The target is an archaeal antitoxin Xre/MbcA/ParS-like toxin-binding domain-containing protein.

Target sequence: MYIDDLLKQDKFKELDTFLSEEMHKYAGNDLVKQMLKIWESEASARNWFYSKIIALGNKRPYDFCKEGKIKEVSNLLGRIEHGVYS

Starting nanobody, numbered sequentially along the chain: QVQLQESGGGLVQPGGSLRLSCAASGRTDGILVMSWFRQAPGKEREFVAVALLIGGKAFYADSVQGRFTVSRDDAKNTVYLQMNSLKPEDTAVYYCAIQRNLEFSEDNMYWGQGTQVTVSS

Co-folded model of the target and the binder:
Amino acid sequence: MYIDDLLKQDKFKELDTFLSEEMHKYAGNDLVKQMLKIWESEASARNWFYSKIIALGNKRPYDFCKEGKIKEVSNLLGRIEHGVYS
Amino acid sequence: QVQLQESGGGLVQPGGSLRLSCAASGRTDGILVMSWFRQAPGKEREFVAVALLIGGKAFYADSVQGRFTVSRDDAKNTVYLQMNSLKPEDTAVYYCAIQRNLEFSEDNMYWGQGTQVTVSS
Repeated sequence: MYIDDLLKQDKFKELDTFLSEEMHKYAGNDLVKQMLKIWESEASARNWFYSKIIALGNKRPYDFCKEGKIKEVSNLLGRIEHGVYS
Repeated sequence: QVQLQESGGGLVQPGGSLRLSCAASGRTDGILVMSWFRQAPGKEREFVAVALLIGGKAFYADSVQGRFTVSRDDAKNTVYLQMNSLKPEDTAVYYCAIQRNLEFSEDNMYWGQGTQVTVSS
């Protein structure tokens, strides 16, 4: 119980805000729109953007976008959206 | 499995300094967030600091703001807590914790064993 109460403090909300700002900065408007279409919320898009993804060689979408590989992330989202996995 | 080992605790006089270390080993890939918590005897565990391992951003509890600083050594998978201007009320067991995602909850955090910091004359 007590740990969960600590995690609701304003400092963790500042962390969420910072991570959203970083996501918008490195992904750009088009990719963010694509993510929000698929994940349907800012929080879910953030969680995905900062998660390690097997299809990206166990790197994060964030890592790819920082390296300028935004198209590879967009292509992955296209496959997810249209159910092309095989 | 990831393993966390805190070190650097000890006895120090008020006004003194200590640097705590949290070394991660084993499955260290994908660690996103490292946090510091502390617990004094008979008190609840409280937040001290949180560091993003991407982008270098850190946030601090008001009680330690300006006195404590988080830094890291990426090559060693180690995060440090520099504690300056220590006060008796900083006396506690200090714990580091890590997460691989952004859901902050007790069930999603991996904890170290803790290191004792005692600030006394």

All structures and outcomes here were computed, and none was measured experimentally.

## Trial 1

F59T+L102V+S105T registered as a predicted gain in affinity and was carried forward. In CDR3, the shorter Val102 kept its contact with target Leu19 and met Tyr50, where leucine had leaned on Arg46. In CDR2, Thr59 gave up target Glu14 but kept Lys11 and Leu15, and binder Val50 also reached Leu15. Thr105 only grazed target Asp4 and Leu7. Smaller side chains may have seated the hydrophobic surfaces better, though no edit was isolated.

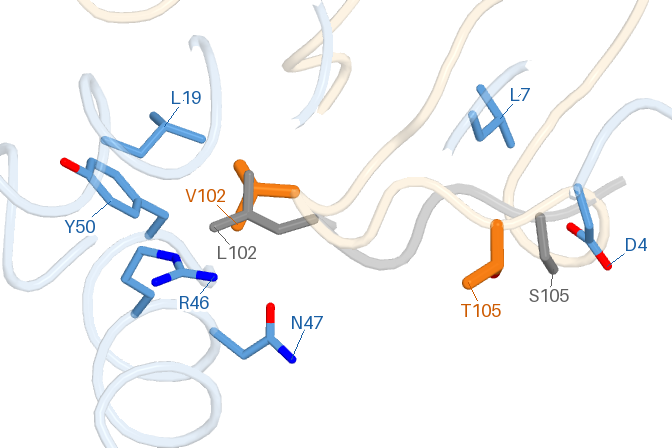
L102V and S105T, old side chains gray and new ones orange, with target residues including Asp4, Leu7, Leu19 and Tyr50 in blue. Each close-up shows one of several predicted models, with close polar atoms joined by dashes; the text counts only contacts that most of the models share.

## Trial 2

G30L+L32N+E103T left the nanobody predicted to bind about as well as the best design so far, and was not kept. In CDR1, Asn32 replaced packing against target Arg60 with a hydrogen bond to the Tyr50 backbone, while binder Ile54 picked up Arg60. Leu30 found no lasting partner, and Thr103 merely brushed target Ala43 and Asn47. The exchanges may have cancelled out.

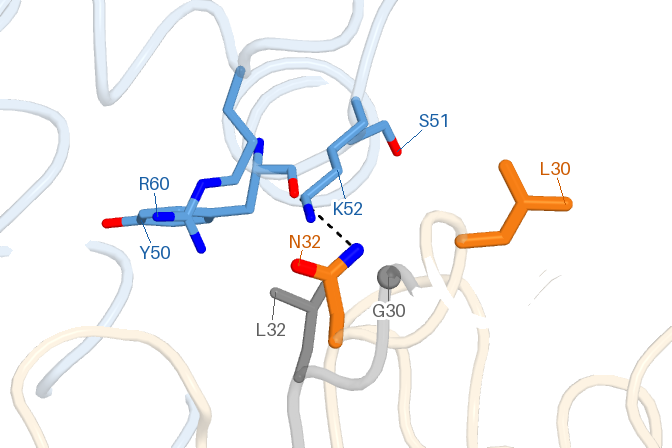
L32N and G30L beside target Tyr50, Ser51, Lys52 and Arg60.

## Trial 3

Against the best design so far, G30L+L32N+R100Y raised predicted affinity and was kept. This time Leu30 lay against target Lys52 and Arg60, which glycine had only skimmed and whose long aliphatic stems can accommodate a leucine. Asn32 hydrogen-bonded to both Arg60 and the Tyr50 backbone. Binder position 100 had no persistent contact before or after, so the advantage over trial 2 may reflect an indirect effect of Tyr100, the retention of Glu103, or both.

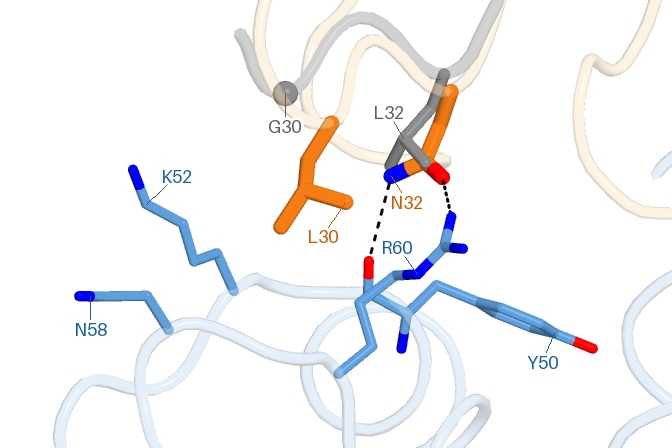
L32N and G30L with target Tyr50, Lys52, Asn58 and Arg60.

## Trial 4

For L52I+K57H+F104L, computed affinity was far lower than for the best design so far. Ile52 still met target Leu15, Phe18 and Leu19, and His57 still met Phe18. Leu104 held target Leu7 and Phe12 but lost Leu15, suggesting that leucine filled this hydrophobic patch less well than the ring had.

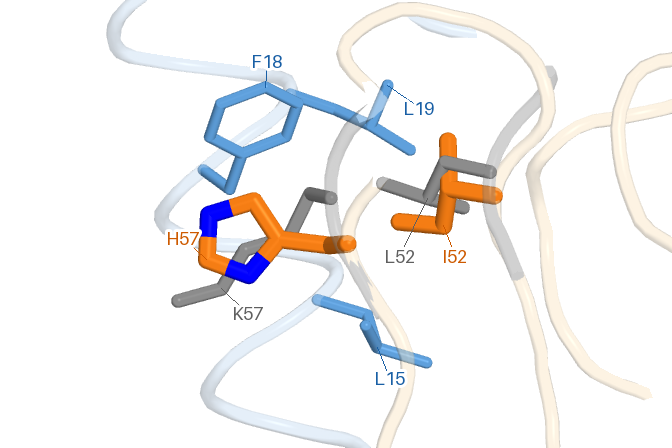
L52I and K57H against target Leu15, Phe18 and Leu19.

## Trial 5

L30S+V33A+M109L was flagged as a predicted loss of affinity. Ser30 kept target Lys52 but let go of Arg60. Binder position 33 stayed out of contact, and Leu109 grazed target Ile3 and Leu7 as methionine had. Lost packing at position 30 is a plausible cause, although Ala33 could have acted within the nanobody.

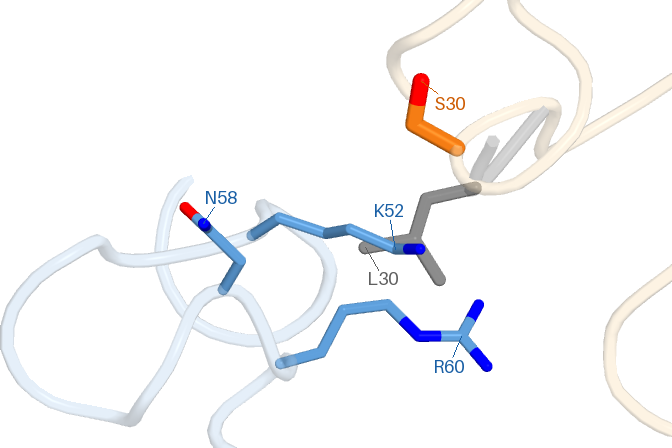
L30S near target Lys52, Asn58 and Arg60.

## Trial 6

N32L+G55P+K57R made the nanobody bind far worse in the prediction, with no reliable placement on the target. Leucine could not supply Asn32's side-chain hydrogen bonds to target Tyr50 and Arg60. Proline may also have strained CDR2 at Gly55, near where Lys57 had rested on target Phe18.

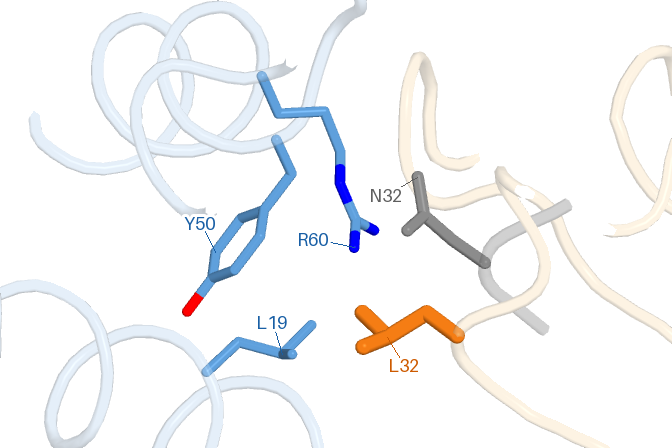
N32L with target Leu19, Tyr50 and Arg60.

## Trial 7

Relative to the best design so far, N101M+F104L+T105P sharply lowered predicted affinity. The model was too uncertain to show new contacts. Binder Asn101 and Thr105 had been peripheral, whereas Phe104 had sat against target Leu7, Phe12 and Leu15. Removing that ring and stiffening the adjacent backbone could both have disturbed CDR3.

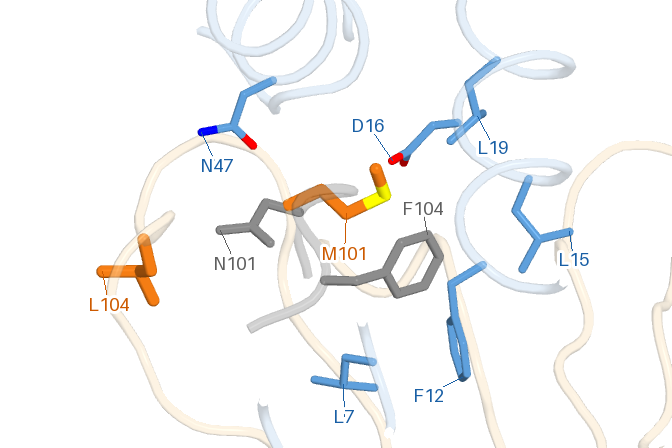
F104L and N101M laid onto the earlier design's pose, with target Leu7, Phe12, Leu15 and Asn47.

## Trial 8

The L52I+F104Y+T105D variant had far lower expected affinity, and no dependable binding geometry. Tyrosine added a hydroxyl where Phe104 had faced hydrocarbon, and Asp105 put an acid where threonine had brushed target Asp4. Either could be costly, as could reshaping binder Leu52 against target Leu15, Phe18 and Leu19.

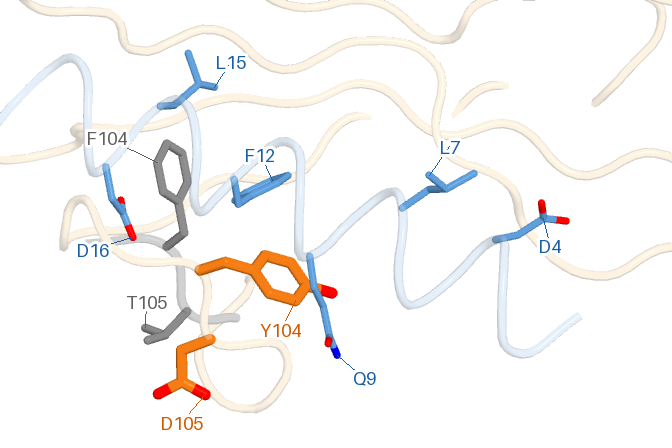
F104Y and T105D among target Asp4, Leu7, Phe12 and Leu15.

## Trial 9

L30D+T59F+Y100F came out as a large predicted loss of affinity. Asp30 traded packing on target Lys52 and Arg60 for a salt bridge to Lys52. Phe59 regained target Glu14 alongside Leu15, but neighbouring binder Tyr60 lost its backbone hydrogen bond to target Lys11. Phe100 remained out of contact. The new interactions apparently did not repay those lost.

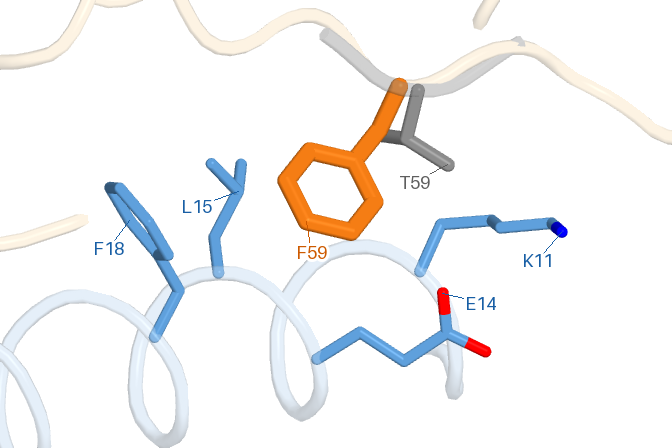
T59F beside target Lys11, Glu14, Leu15 and Phe18.

## Trial 10

With I54L+G55K+M109N, the nanobody was predicted to bind far worse and could not be placed with confidence. Ile54 had rested on target Tyr50 and Tyr62, with Gly55 just reaching Phe18 and Tyr62, so altered branching and added bulk may have crowded this turn. Asn109 also brought a polar group to a position that had bordered target Ile3 and Leu7.

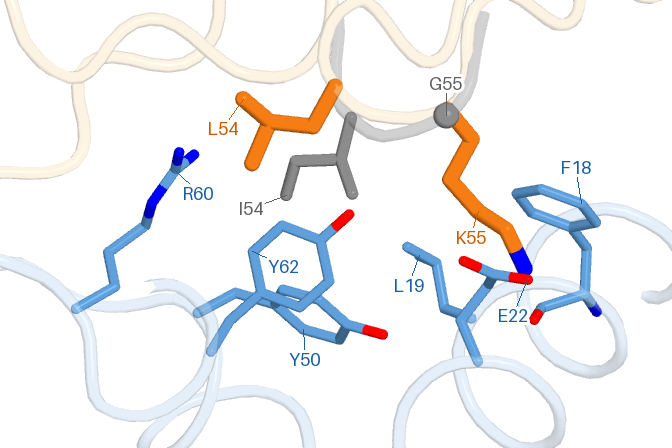
I54L and G55K laid onto the earlier design's pose, with target Phe18, Glu22, Tyr50 and Tyr62.

## Trial 11

V102R alone dropped predicted affinity far below that of the best design so far, leaving no trustworthy pose. Valine had nestled among target Leu19, Arg46 and Tyr50. Arginine was probably too long for that space, and would bring a positive charge toward Arg46.

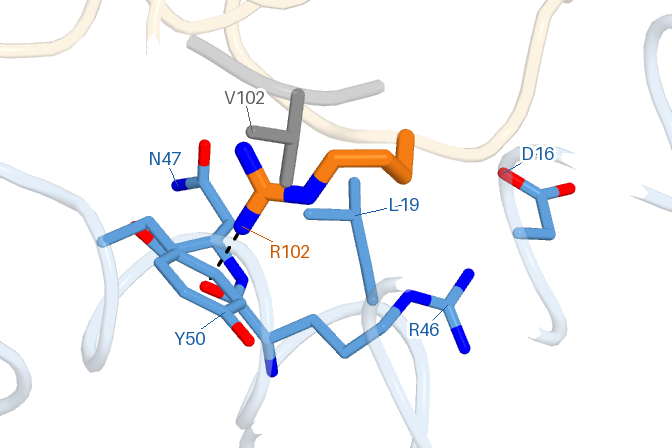
V102R with target Asp16, Leu19, Arg46 and Tyr50.

## Trial 12

For D29G+L30S+E103D, modelled affinity was lower. Gly29 lost the salt bridge to target Lys52, a likely contributor. Ser30 still touched Lys52 and Arg60, though serine offers less nonpolar surface than leucine, and Asp103 stayed marginal at target Asn47. A new contact between binder Phe104 and target Leu19 did not compensate.

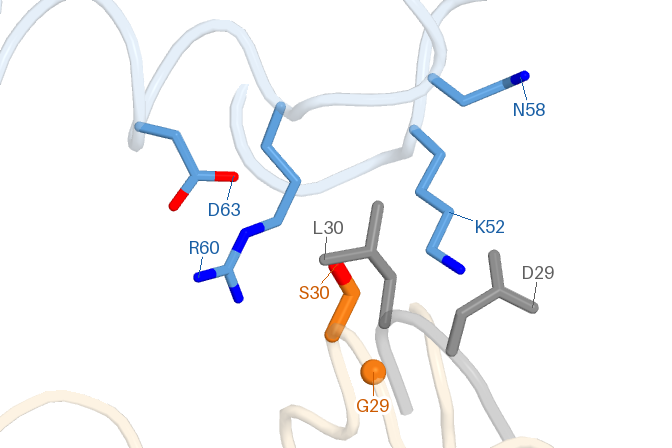
L30S and D29G near target Lys52, Asn58, Arg60 and Asp63.

## Trial 13

G55W registered as a predicted loss of affinity. Where glycine had hardly reached the target, tryptophan covered Phe18, Leu19, Glu22, Tyr50 and Tyr62, hydrogen-bonding to Glu22 and Tyr62. Binder Lys57 and Phe104 gained contacts too, but Ile54 lost target Tyr50. The contacts alone do not explain the result; displacing Ile54 or losing glycine's backbone freedom may have outweighed the gains.

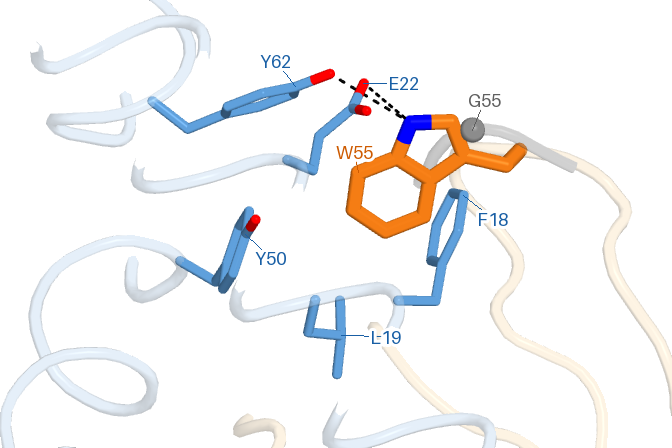
G55W against target Phe18, Leu19, Glu22, Tyr50 and Tyr62.

## Trial 14

L30I+V102I+F104Y made predicted binding far worse, and no credible pose emerged. These conservative edits changed three packing sites together: Leu30 on target Lys52 and Arg60, Val102 on Leu19, Arg46 and Tyr50, and Phe104 on Leu7, Phe12 and Leu15. Tyr104 recurred from trial 8, which makes it a suspect without clearing the others.

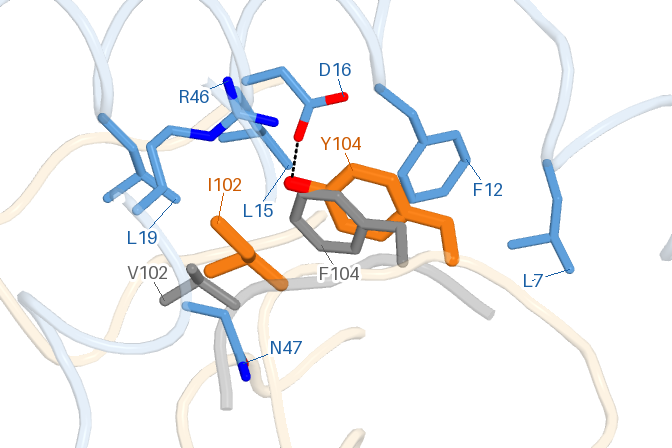
F104Y and V102I with target Phe12, Leu15, Leu19 and Arg46.

## Trial 15

Compared with the best design so far, I54R+E103D+F104M greatly lowered computed affinity. The new contacts could not be read reliably. Arginine put a charge where Ile54 had met target Tyr50 and Tyr62, and flexible methionine replaced the ring facing Phe12 and Leu15. Both seem likelier causes than shortening the binder's peripheral Glu103.

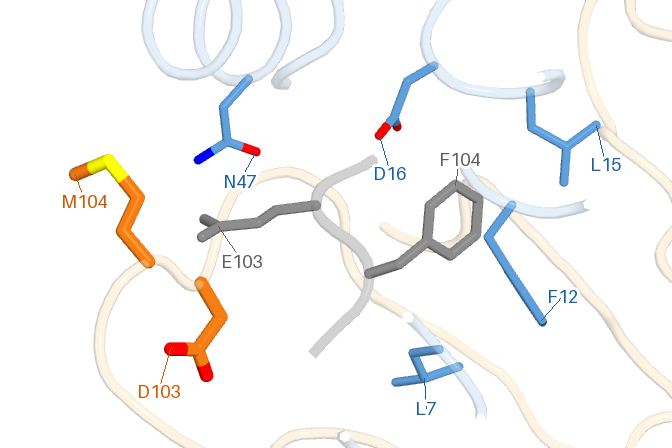
F104M and E103D laid onto the earlier design's pose, with target Leu7, Phe12, Leu15 and Asn47.

## Trial 16

The L53Q variant had far higher predicted affinity and was carried forward. Leu53 in CDR2 had made no lasting contact, whereas glutamine, whose amide oxygen is a good acceptor, hydrogen-bonded to target Arg60. Binder Ile54 also gained target Glu22, and Lys57 gained Leu15. This single edit may have helped seat the whole loop.

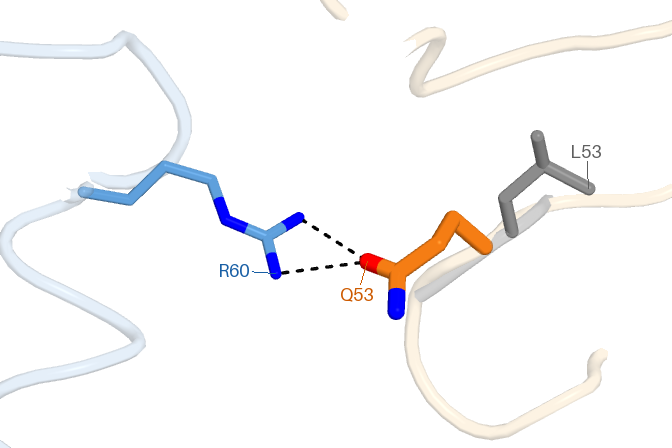
L53Q beside target Arg60.

## Trial 17

L30A+I54E+K57M was flagged as a large predicted loss of affinity. Ala30 lost target Lys52 and Arg60. Glu54 abandoned Leu19, Glu22, Tyr50 and Tyr62, perhaps repelled by Glu22, while Met57 kept Phe18 and swapped Leu15 for Tyr62. Further away, binder Asp29 lost its salt bridge, Val50 lost target Phe12, and Glu44 moved from target Met1 to Tyr2, suggesting that the whole nanobody had shifted.

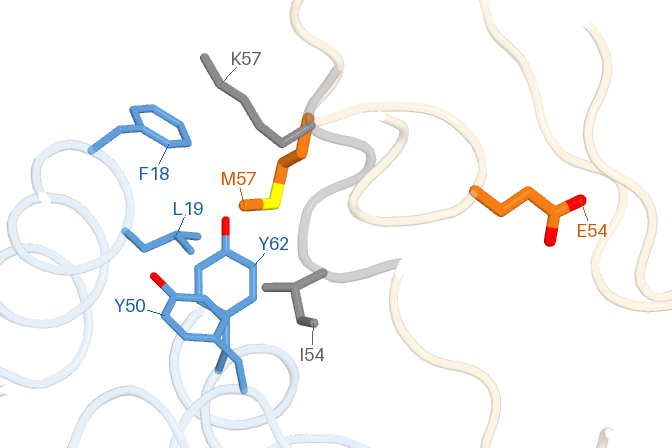
I54E and K57M, with the old binder laid onto the new pose, near target Phe18, Leu19, Tyr50 and Tyr62.

## What the predictions favor

The best design overall came from trial 16 and carried G30L+L32N+L53Q+F59T+R100Y+L102V+S105T. It had a confidently modelled interface and was predicted to bind far better than the starting nanobody.

Final sequence: QVQLQESGGGLVQPGGSLRLSCAASGRTDLINVMSWFRQAPGKEREFVAVALQIGGKATYADSVQGRFTVSRDDAKNTVYLQMNSLKPEDTAVYYCAIQYNVEFTEDNMYWGQGTQVTVSS

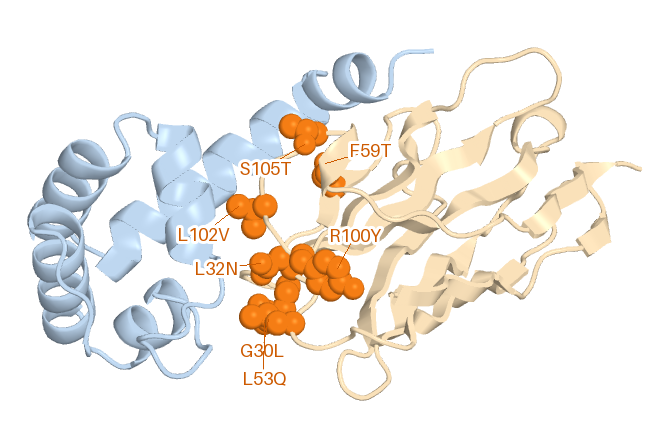
The final complex, with the target pale blue, the binder pale orange and the side chains that differ from the start as orange spheres.

The predictions favored hydrophobic side chains of the right size against the target's helices. Binder Phe104 covered target Phe12 and Leu15, Leu52 covered Leu15, Phe18 and Leu19, and the compact, branched Val102 and Ile54 both met Leu19 and Tyr50. Framework Phe37, Phe47 and Trp111, never edited, extended this surface, while binder Tyr60 and Asp62 made polar contacts with target Lys11.

Around target Lys52 and Arg60, the favored binder had an acid at position 29, leucine at 30, and neutral amides at 32 and 53. Gln53 has the firmest support, because it was tested alone.

The single edits argue against a long, positive side chain at binder position 102 and a bulky ring in place of Gly55, even one that adds contacts. Every variant that replaced Phe104 or Ile54 was also predicted to bind far worse. Those edits always came with others, but the predictions favor leaving both residues in place.